A minibinder against Corynebacterium PTS glucose transporter subunit IIA

A phenylalanine on a strand, in the company of two histidines, marks this site on the Corynebacterium PTS glucose transporter subunit IIA. All structures and outcomes here come from comparing computed models, and none is measured.

Target sequence: MNAALAGAATGTRTERSTDSPAAQPQDHGPLEVRAPIPGTVIPLSQVEDKTFASETVGRGLAIRPEQGVLEAVAPVSGRIMQLFPHAFAIMTDDRIGVLVHLGIDTVELNGQGFTVHAAKGDHVVQGQPIVTYDVPAVAAAGRPTTVPVVVMDSRRMEITMASEPAENESVTTMRPLFSVEKPTPRG

Starting binder: MREEMKEEFRRFWRENGNFLEAFIINPGRFSRNEIEFFMEIGDEPLSEEEFERKLEEYLERLEQ

Modelled complex:
Amino acid sequence: MNAALAGAATGTRTERSTDSPAAQPQDHGPLEVRAPIPGTVIPLSQVEDKTFASETVGRGLAIRPEQGVLEAVAPVSGRIMQLFPHAFAIMTDDRIGVLVHLGIDTVELNGQGFTVHAAKGDHVVQGQPIVTYDVPAVAAAGRPTTVPVVVMDSRRMEITMASEPAENESVTTMRPLFSVEKPTPRG
Amino acid sequence: MREEMKEEFRRFWRENGNFLEAFIINPGRFSRNEIEFFMEIGDEPLSEEEFERKLEEYLERLEQ
């Protein structure tokens, strides 16, 4: 089952809600997408693949990873929609799909350079290790190592995204990369 | 020309029907229009007639 979904929005009211708008624990606040690996943030326009660079897959950022064997972690909590050695997508409870793609054209490596630690259908928590990414091995195979982190279908959805790090800023694993907010159904 | 464009969409739809799986494994195999269209219709089972109607509707929007 794949969920490019045009779901009906239901009006949800908070009853005895908190007055603090800055709290991260609010159930209906913006989704925070965190860096799945450490590296240097670049705009998607610099990714070595036209489908990512044109935002056809979705909006987001990319990371040029640090050298070394890295743990790619879940950028959001949710259920793994699909998991391949070189790419995984997680669907949040709010029906936002986040794709992490490890390297470019890495499907052609047939899993070489990657070790998987989860499975399709698993519920994962933000920061949970999903794939071990051997960056030097992928580079030695002649593939770009850049990691797009994108919200799938986000160009069709009217969502607000706010990026946290500056272009070319170094980030560590779990650094907030961007937040995503769906439009509310109120006028 | 429009019919040839439609045939590319039909070919994938008839072949597999599991767009999100194929997309996540290799997004670059799809054109921009294929991605937009298949994301829009989702994975709900469609009759061939309904698929054709949705495809025609999508292509008309592209001409606008």

The binder's second helix lays Ile24 and Ile25 against that phenylalanine, target Phe84. Pro27, in the following loop, meets target Phe52 and His101, and the third helix reaches target Thr56 and Asp153. Each step makes swaps in the running best, initially this design. Residues are the binder's unless assigned to the target.

1. For the Asn18Thr/Glu21Tyr/Phe23Met/Gly28Tyr variant, we'd expect far weaker binding than the running best's. Glu21 starts out against target Gln82, and Phe23 against target Val57. Gly28 grazes target Asp49 and Thr51, so tyrosine might crowd the loop, but the variant cannot be placed reliably enough to tell.

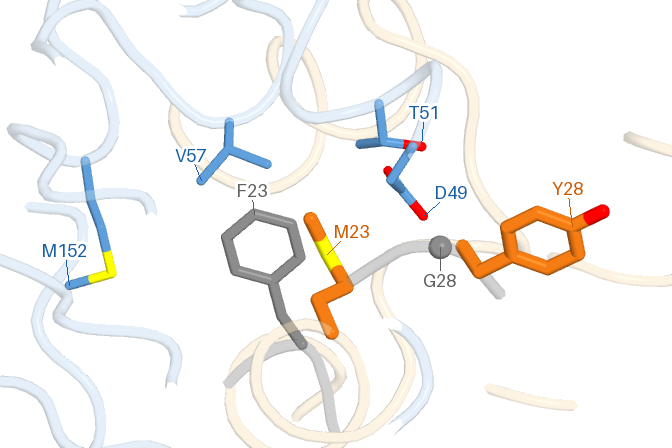
Gly28Tyr and Phe23Met overlaid on the earlier pose, with old side chains gray, new ones orange, and target Asp49, Thr51, Val57 and Met152 blue. These views use one predicted model apiece and draw its polar contacts as dashes; some don't hold up in repeat predictions, and the text doesn't count them.

2. Under Asn18Gln/Ile25Val/Arg32Lys/Gly42Ala, predicted affinity drops sharply. Ile25 covers target Phe84 and Val107 while its backbone hydrogen-bonds to target His86. The shorter valine may cover less, though with four swaps and no dependable pose, that is conjecture.

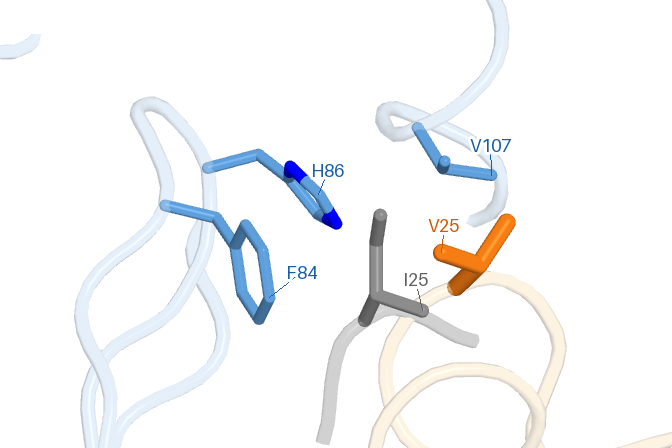
Ile25Val overlaid on the earlier pose, beside target Phe84, His86 and Val107.

3. The model's verdict on Ile24Val/Arg32Leu is impaired binding. Valine keeps target Gln82 and Phe84 and adds target Ala87, but loses target Ala89, Leu99 and Met152. Leu32 only brushes the surface where arginine leaned on target Thr56. Looser packing in this particular combination probably outweighs Leu20's new contact with target Gln82.

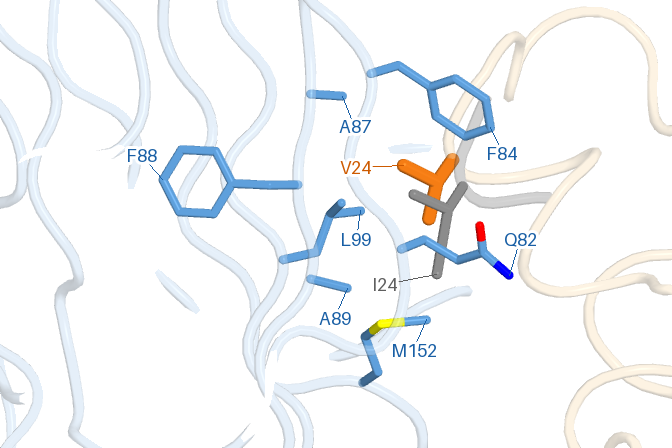
Ile24Val among target Gln82, Phe84, Ala87, Ala89, Leu99 and Met152.

4. When Glu21Asp/Arg32Tyr/Glu36Thr/Phe38Val is applied, binding is expected to weaken. Aspartate has less reach than the glutamate that touched target Gln82, and Phe38, with no steady target contact, may support the fold. No trustworthy pose emerges to test either idea.

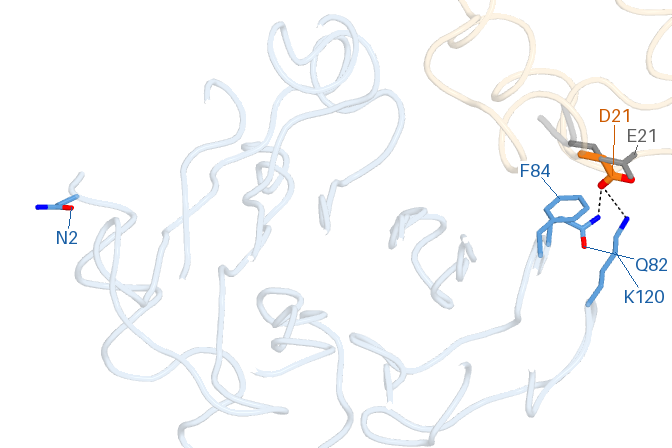
Glu21Asp with target Gln82, Phe84 and Lys120.

5. If you make Phe19Leu/Arg32Lys, predicted binding goes down steeply. Phe19 has no lasting target contact, while Arg32 rests on target Thr56. Lysine keeps the charge, so disturbed packing within the binder is a possibility, but the variant's placement is too uncertain to explain the loss.

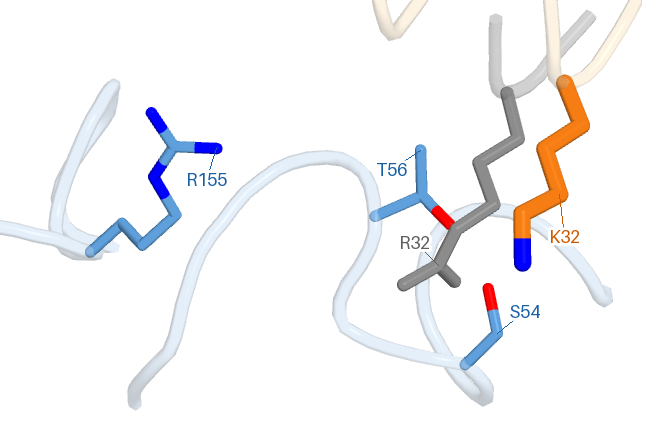
Arg32Lys with target Ser54, Thr56 and Arg155.

6. For Phe23Trp/Arg32Leu/Glu36Asp/Met39Lys, we'd expect much weaker binding. No convincing complex forms in the model. Tryptophan may be too bulky where Phe23 met target Val57, and any attraction between Lys39 and the methionine's old partner, target Asp153, fails to rescue the set.

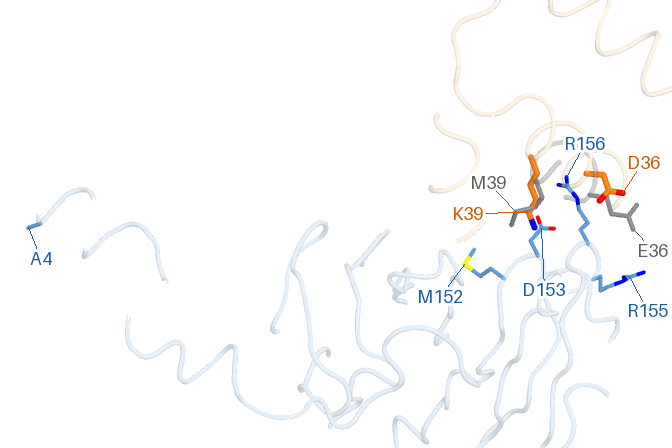
Met39Lys and Glu36Asp with target Asp153, Arg155 and Arg156.

7. Under Leu20Ile/Phe23Leu/Arg32Leu/Met39Tyr, predicted affinity rises sharply, and all four swaps enter the running best. Where methionine simply touched target Asp153, Tyr39 lies against target Val57 and Asp153 and hydrogen-bonds to both backbones. Position 20 moves from target Met81 to target Met152, which Leu23 also reaches while keeping target Val57. Leu32 spreads over target Lys50, Thr51, Ser54 and Thr56, and Ile35 gains target Thr51. A polar anchor amid broader nonpolar packing plausibly explains the gain, though no swap is isolated.

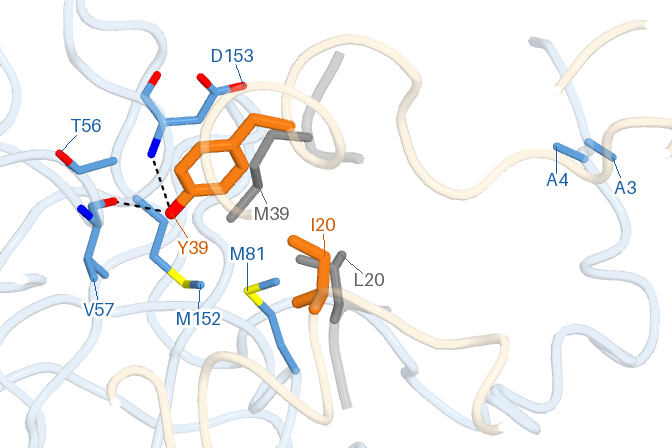
Met39Tyr and Leu20Ile with target Val57, Met81, Met152 and Asp153.

8. For Ile24Asn/Tyr39Phe, the model reports severely impaired binding. It finds no reliable pose, but the chemistry suggests two costs. Asparagine brings a polar amide to the greasy patch around target Phe84 and Leu99, and phenylalanine lacks the hydroxyl that can bond to the target backbone.

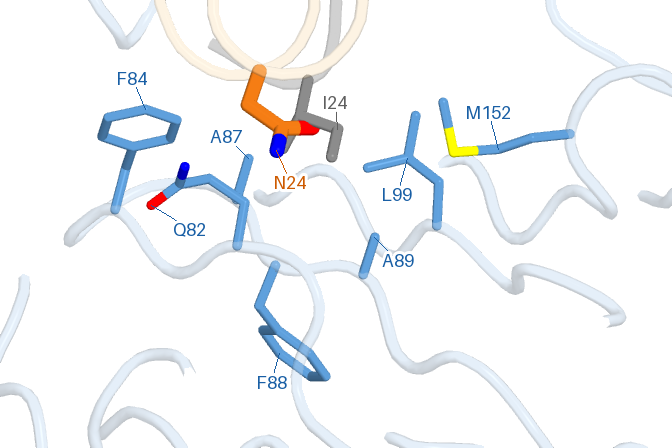
Ile24Asn overlaid on the earlier pose, among target Phe84, Ala89, Leu99 and Met152.

9. When Leu23Phe/Ile35Asn is applied, modelled binding weakens greatly. Leu23 touched target Val57 and Met152, and Ile35 touched target Thr51, Thr56 and Val57. A rigid ring and an amide may spoil their shared cover of that valine, although the new arrangement is unresolved.

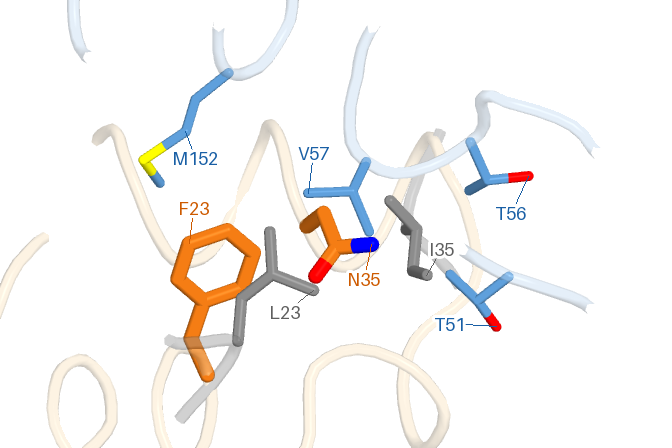
Leu23Phe and Ile35Asn with target Thr51, Thr56, Val57 and Met152.

10. If you make Phe9Met/Tyr39Phe, predicted binding falls a long way. The binder shifts, and Phe39 leaves target Val57 and Asp153 for target Met81, Gln82 and Met152, its backbone bonding to target Lys120. Leu23 and Leu32 each lose a partner, and Glu36 loses its salt bridge to target Arg155. The missing hydroxyl is the likelier cause, since position 9 makes no steady target contact either way, but an effect on the fold remains possible.

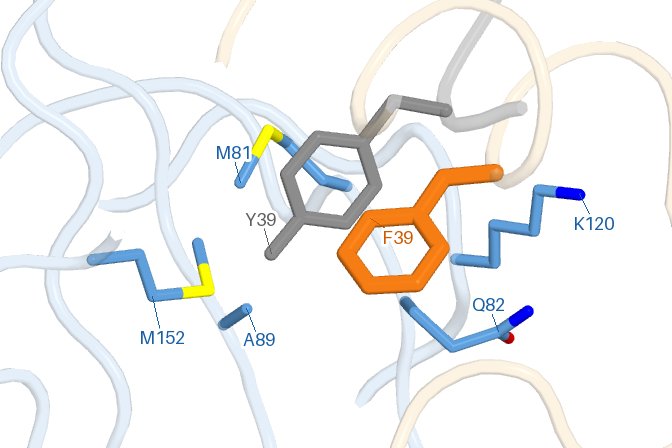
Tyr39Phe with the old binder overlaid on the new pose, near target Met81, Gln82, Lys120 and Met152.

11. For Ile24Met/Ile25His/Phe30Gln/Leu32Tyr, we'd expect far weaker binding. Met24 adds backbone hydrogen bonds to target His86 and His101, His25 bonds to target His86, and position 30 still skims target Thr51. However, Tyr32 keeps only target Thr56, while Glu21, Leu23 and Asn26 all lose contacts. The new bonds apparently cannot repay the lost packing.

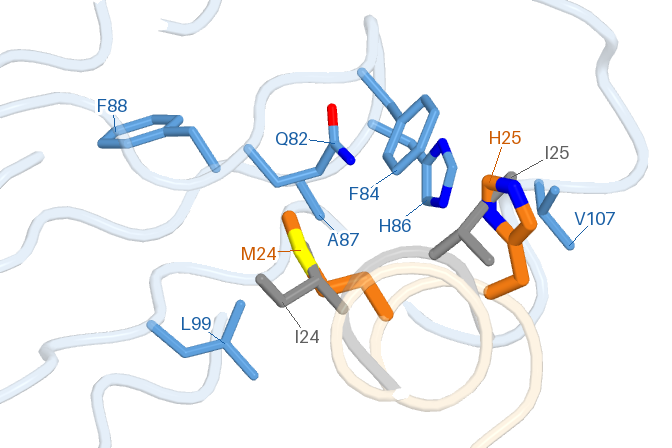
Ile24Met and Ile25His with target Phe84, His86, Leu99 and Val107.

12. Under Leu23Phe/Ile24Phe/Leu32Arg/Tyr39Leu, computed affinity moves far downward. The pose changes, neither new phenylalanine holds target Met152, and Arg32 makes only glancing contact. Leu39 forfeits the tyrosine's hydrogen bonds, and Ile25 loses its bond to target His86. Both helices seem to be unseated.

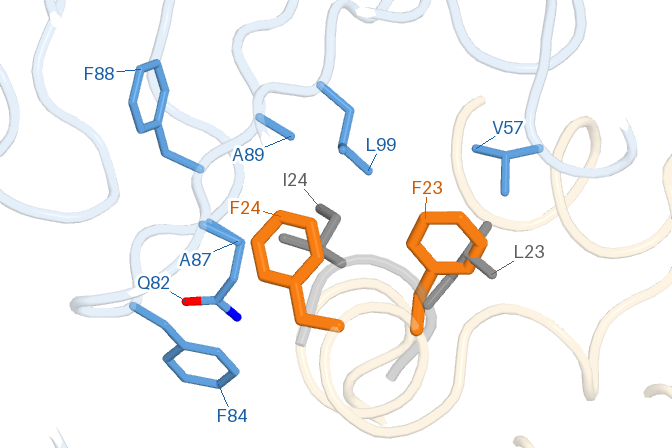
Ile24Phe and Leu23Phe with target Val57, Gln82, Phe84 and Leu99.

13. The model's verdict on Ile24Val/Gly42Tyr is improved binding, and both swaps join the running best. Valine trades target Ala89 for target Ala87 and Phe88 and, unlike in step 3, retains target Leu99 and Met152. Its fit therefore seems to depend on the surrounding swaps. Tyr42, like the glycine, has no steady target contact, but could contribute indirectly.

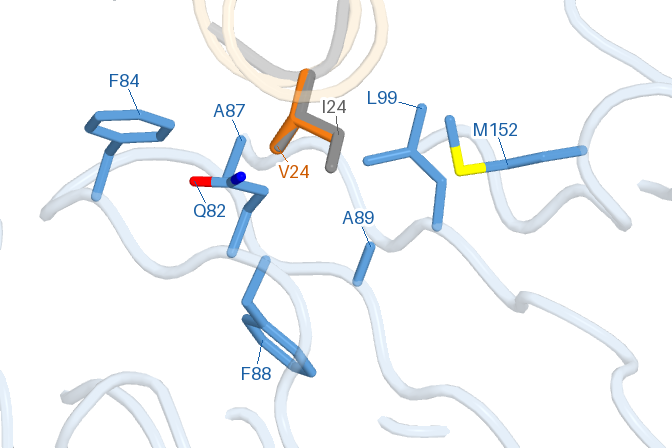
Ile24Val among target Phe84, Ala87, Phe88, Leu99 and Met152.

14. When Ile35Leu/Tyr39His is applied, binding is predicted to weaken markedly. Leu35 keeps target Thr51 and Thr56, whereas His39 holds only target Val57 and makes none of the tyrosine's hydrogen bonds. Leu32 also loses target Lys50, and the Glu36 salt bridge breaks. Histidine is probably too short to serve as the anchor.

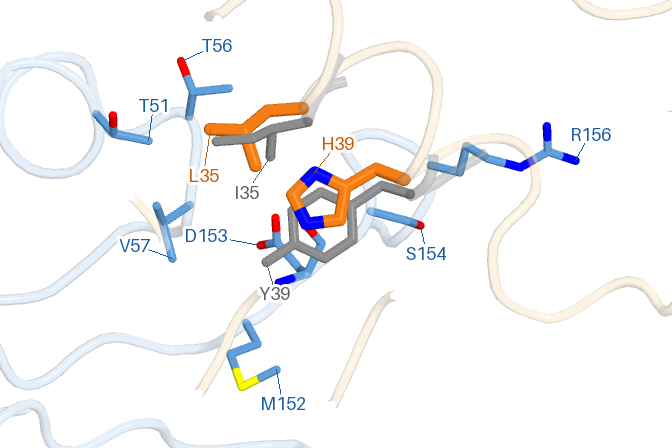
Tyr39His and Ile35Leu with target Thr51, Thr56, Val57 and Asp153.

15. If you make Pro27Met/Phe30Tyr, expected binding goes down heavily. Pro27 sat against target Phe52 and His101, while Phe30 hardly reached target Thr51. Losing proline's rigid ring may loosen the loop, though there is no credible pose to confirm it.

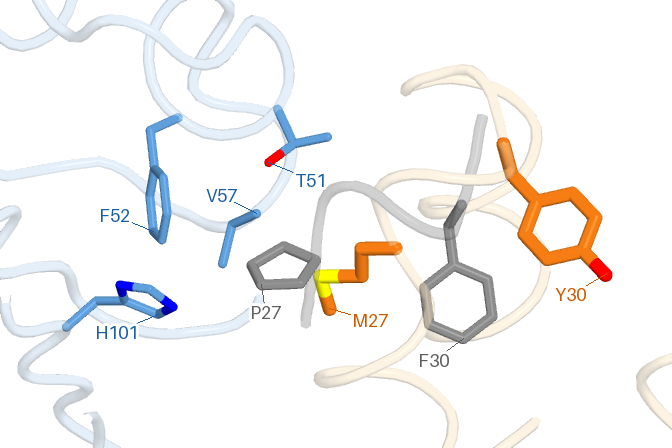
Pro27Met and Phe30Tyr overlaid on the earlier pose, near target Thr51, Phe52 and His101.

16. For Asn18Tyr/Glu21Ala/Ile25Leu/Glu40Lys, we'd expect much weaker binding than the running best's. Leu25 preserves the isoleucine's contacts and Tyr18 finds no steady partner. Ala21 loses target Phe84, and Lys40 slips from target Arg156, perhaps through charge repulsion. Val24 and Leu32 also let go of target Met152 and Lys50, respectively.

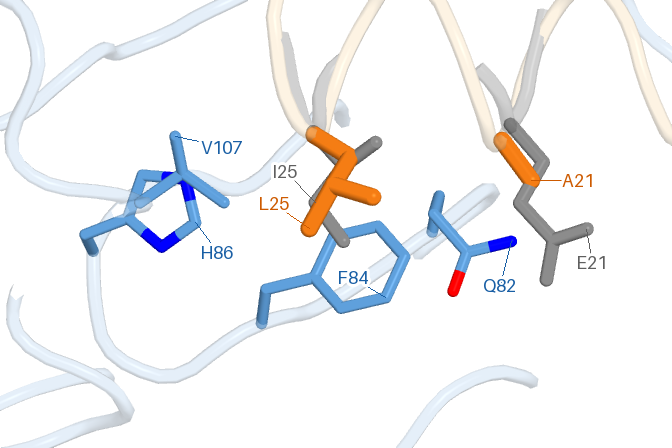
Ile25Leu and Glu21Ala with target Gln82, Phe84, His86 and Val107.

The best design overall comes from step 13 and carries Leu20Ile/Phe23Leu/Ile24Val/Arg32Leu/Met39Tyr/Gly42Tyr. Its interface is modelled with confidence, and it is predicted to bind far better than the start.

Final binder: MREEMKEEFRRFWRENGNFIEALVINPGRFSLNEIEFFYEIYDEPLSEEEFERKLEEYLERLEQ

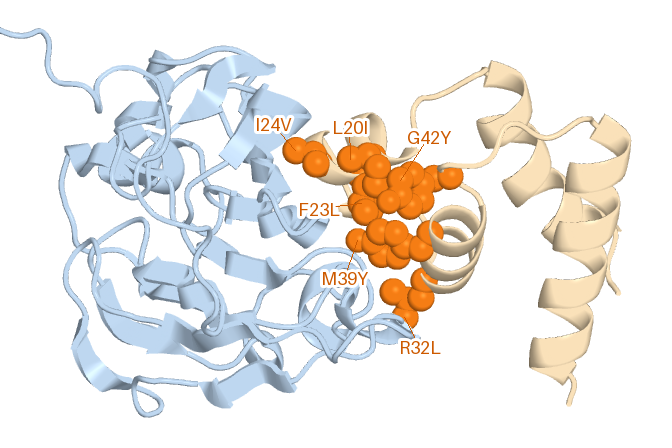
The final complex, with the target pale blue, the binder pale orange, and side chains that differ from the start as orange spheres.

The predictions favor branched aliphatic side chains on the second helix: Ile20 and Leu23 against target Met152, Val24 on the patch around target Phe84 and Leu99, and Ile25 by target Val107, its backbone bonded to target His86. They keep Pro27 against target Phe52 and His101. On the third helix, they favor Leu32 and Ile35 over target Thr51 and Thr56, Tyr39 bonded to the backbone of target Val57 and Asp153, and glutamates at 36 and 40 facing target Arg155 and Arg156.

Because swaps always came in groups, the warnings are inferences. The predictions argue against aromatic rings at 23, 24 or 32, asparagine at 24 or 35, a positive charge at 40, and giving up either Pro27 or the hydroxyl-bearing ring of Tyr39.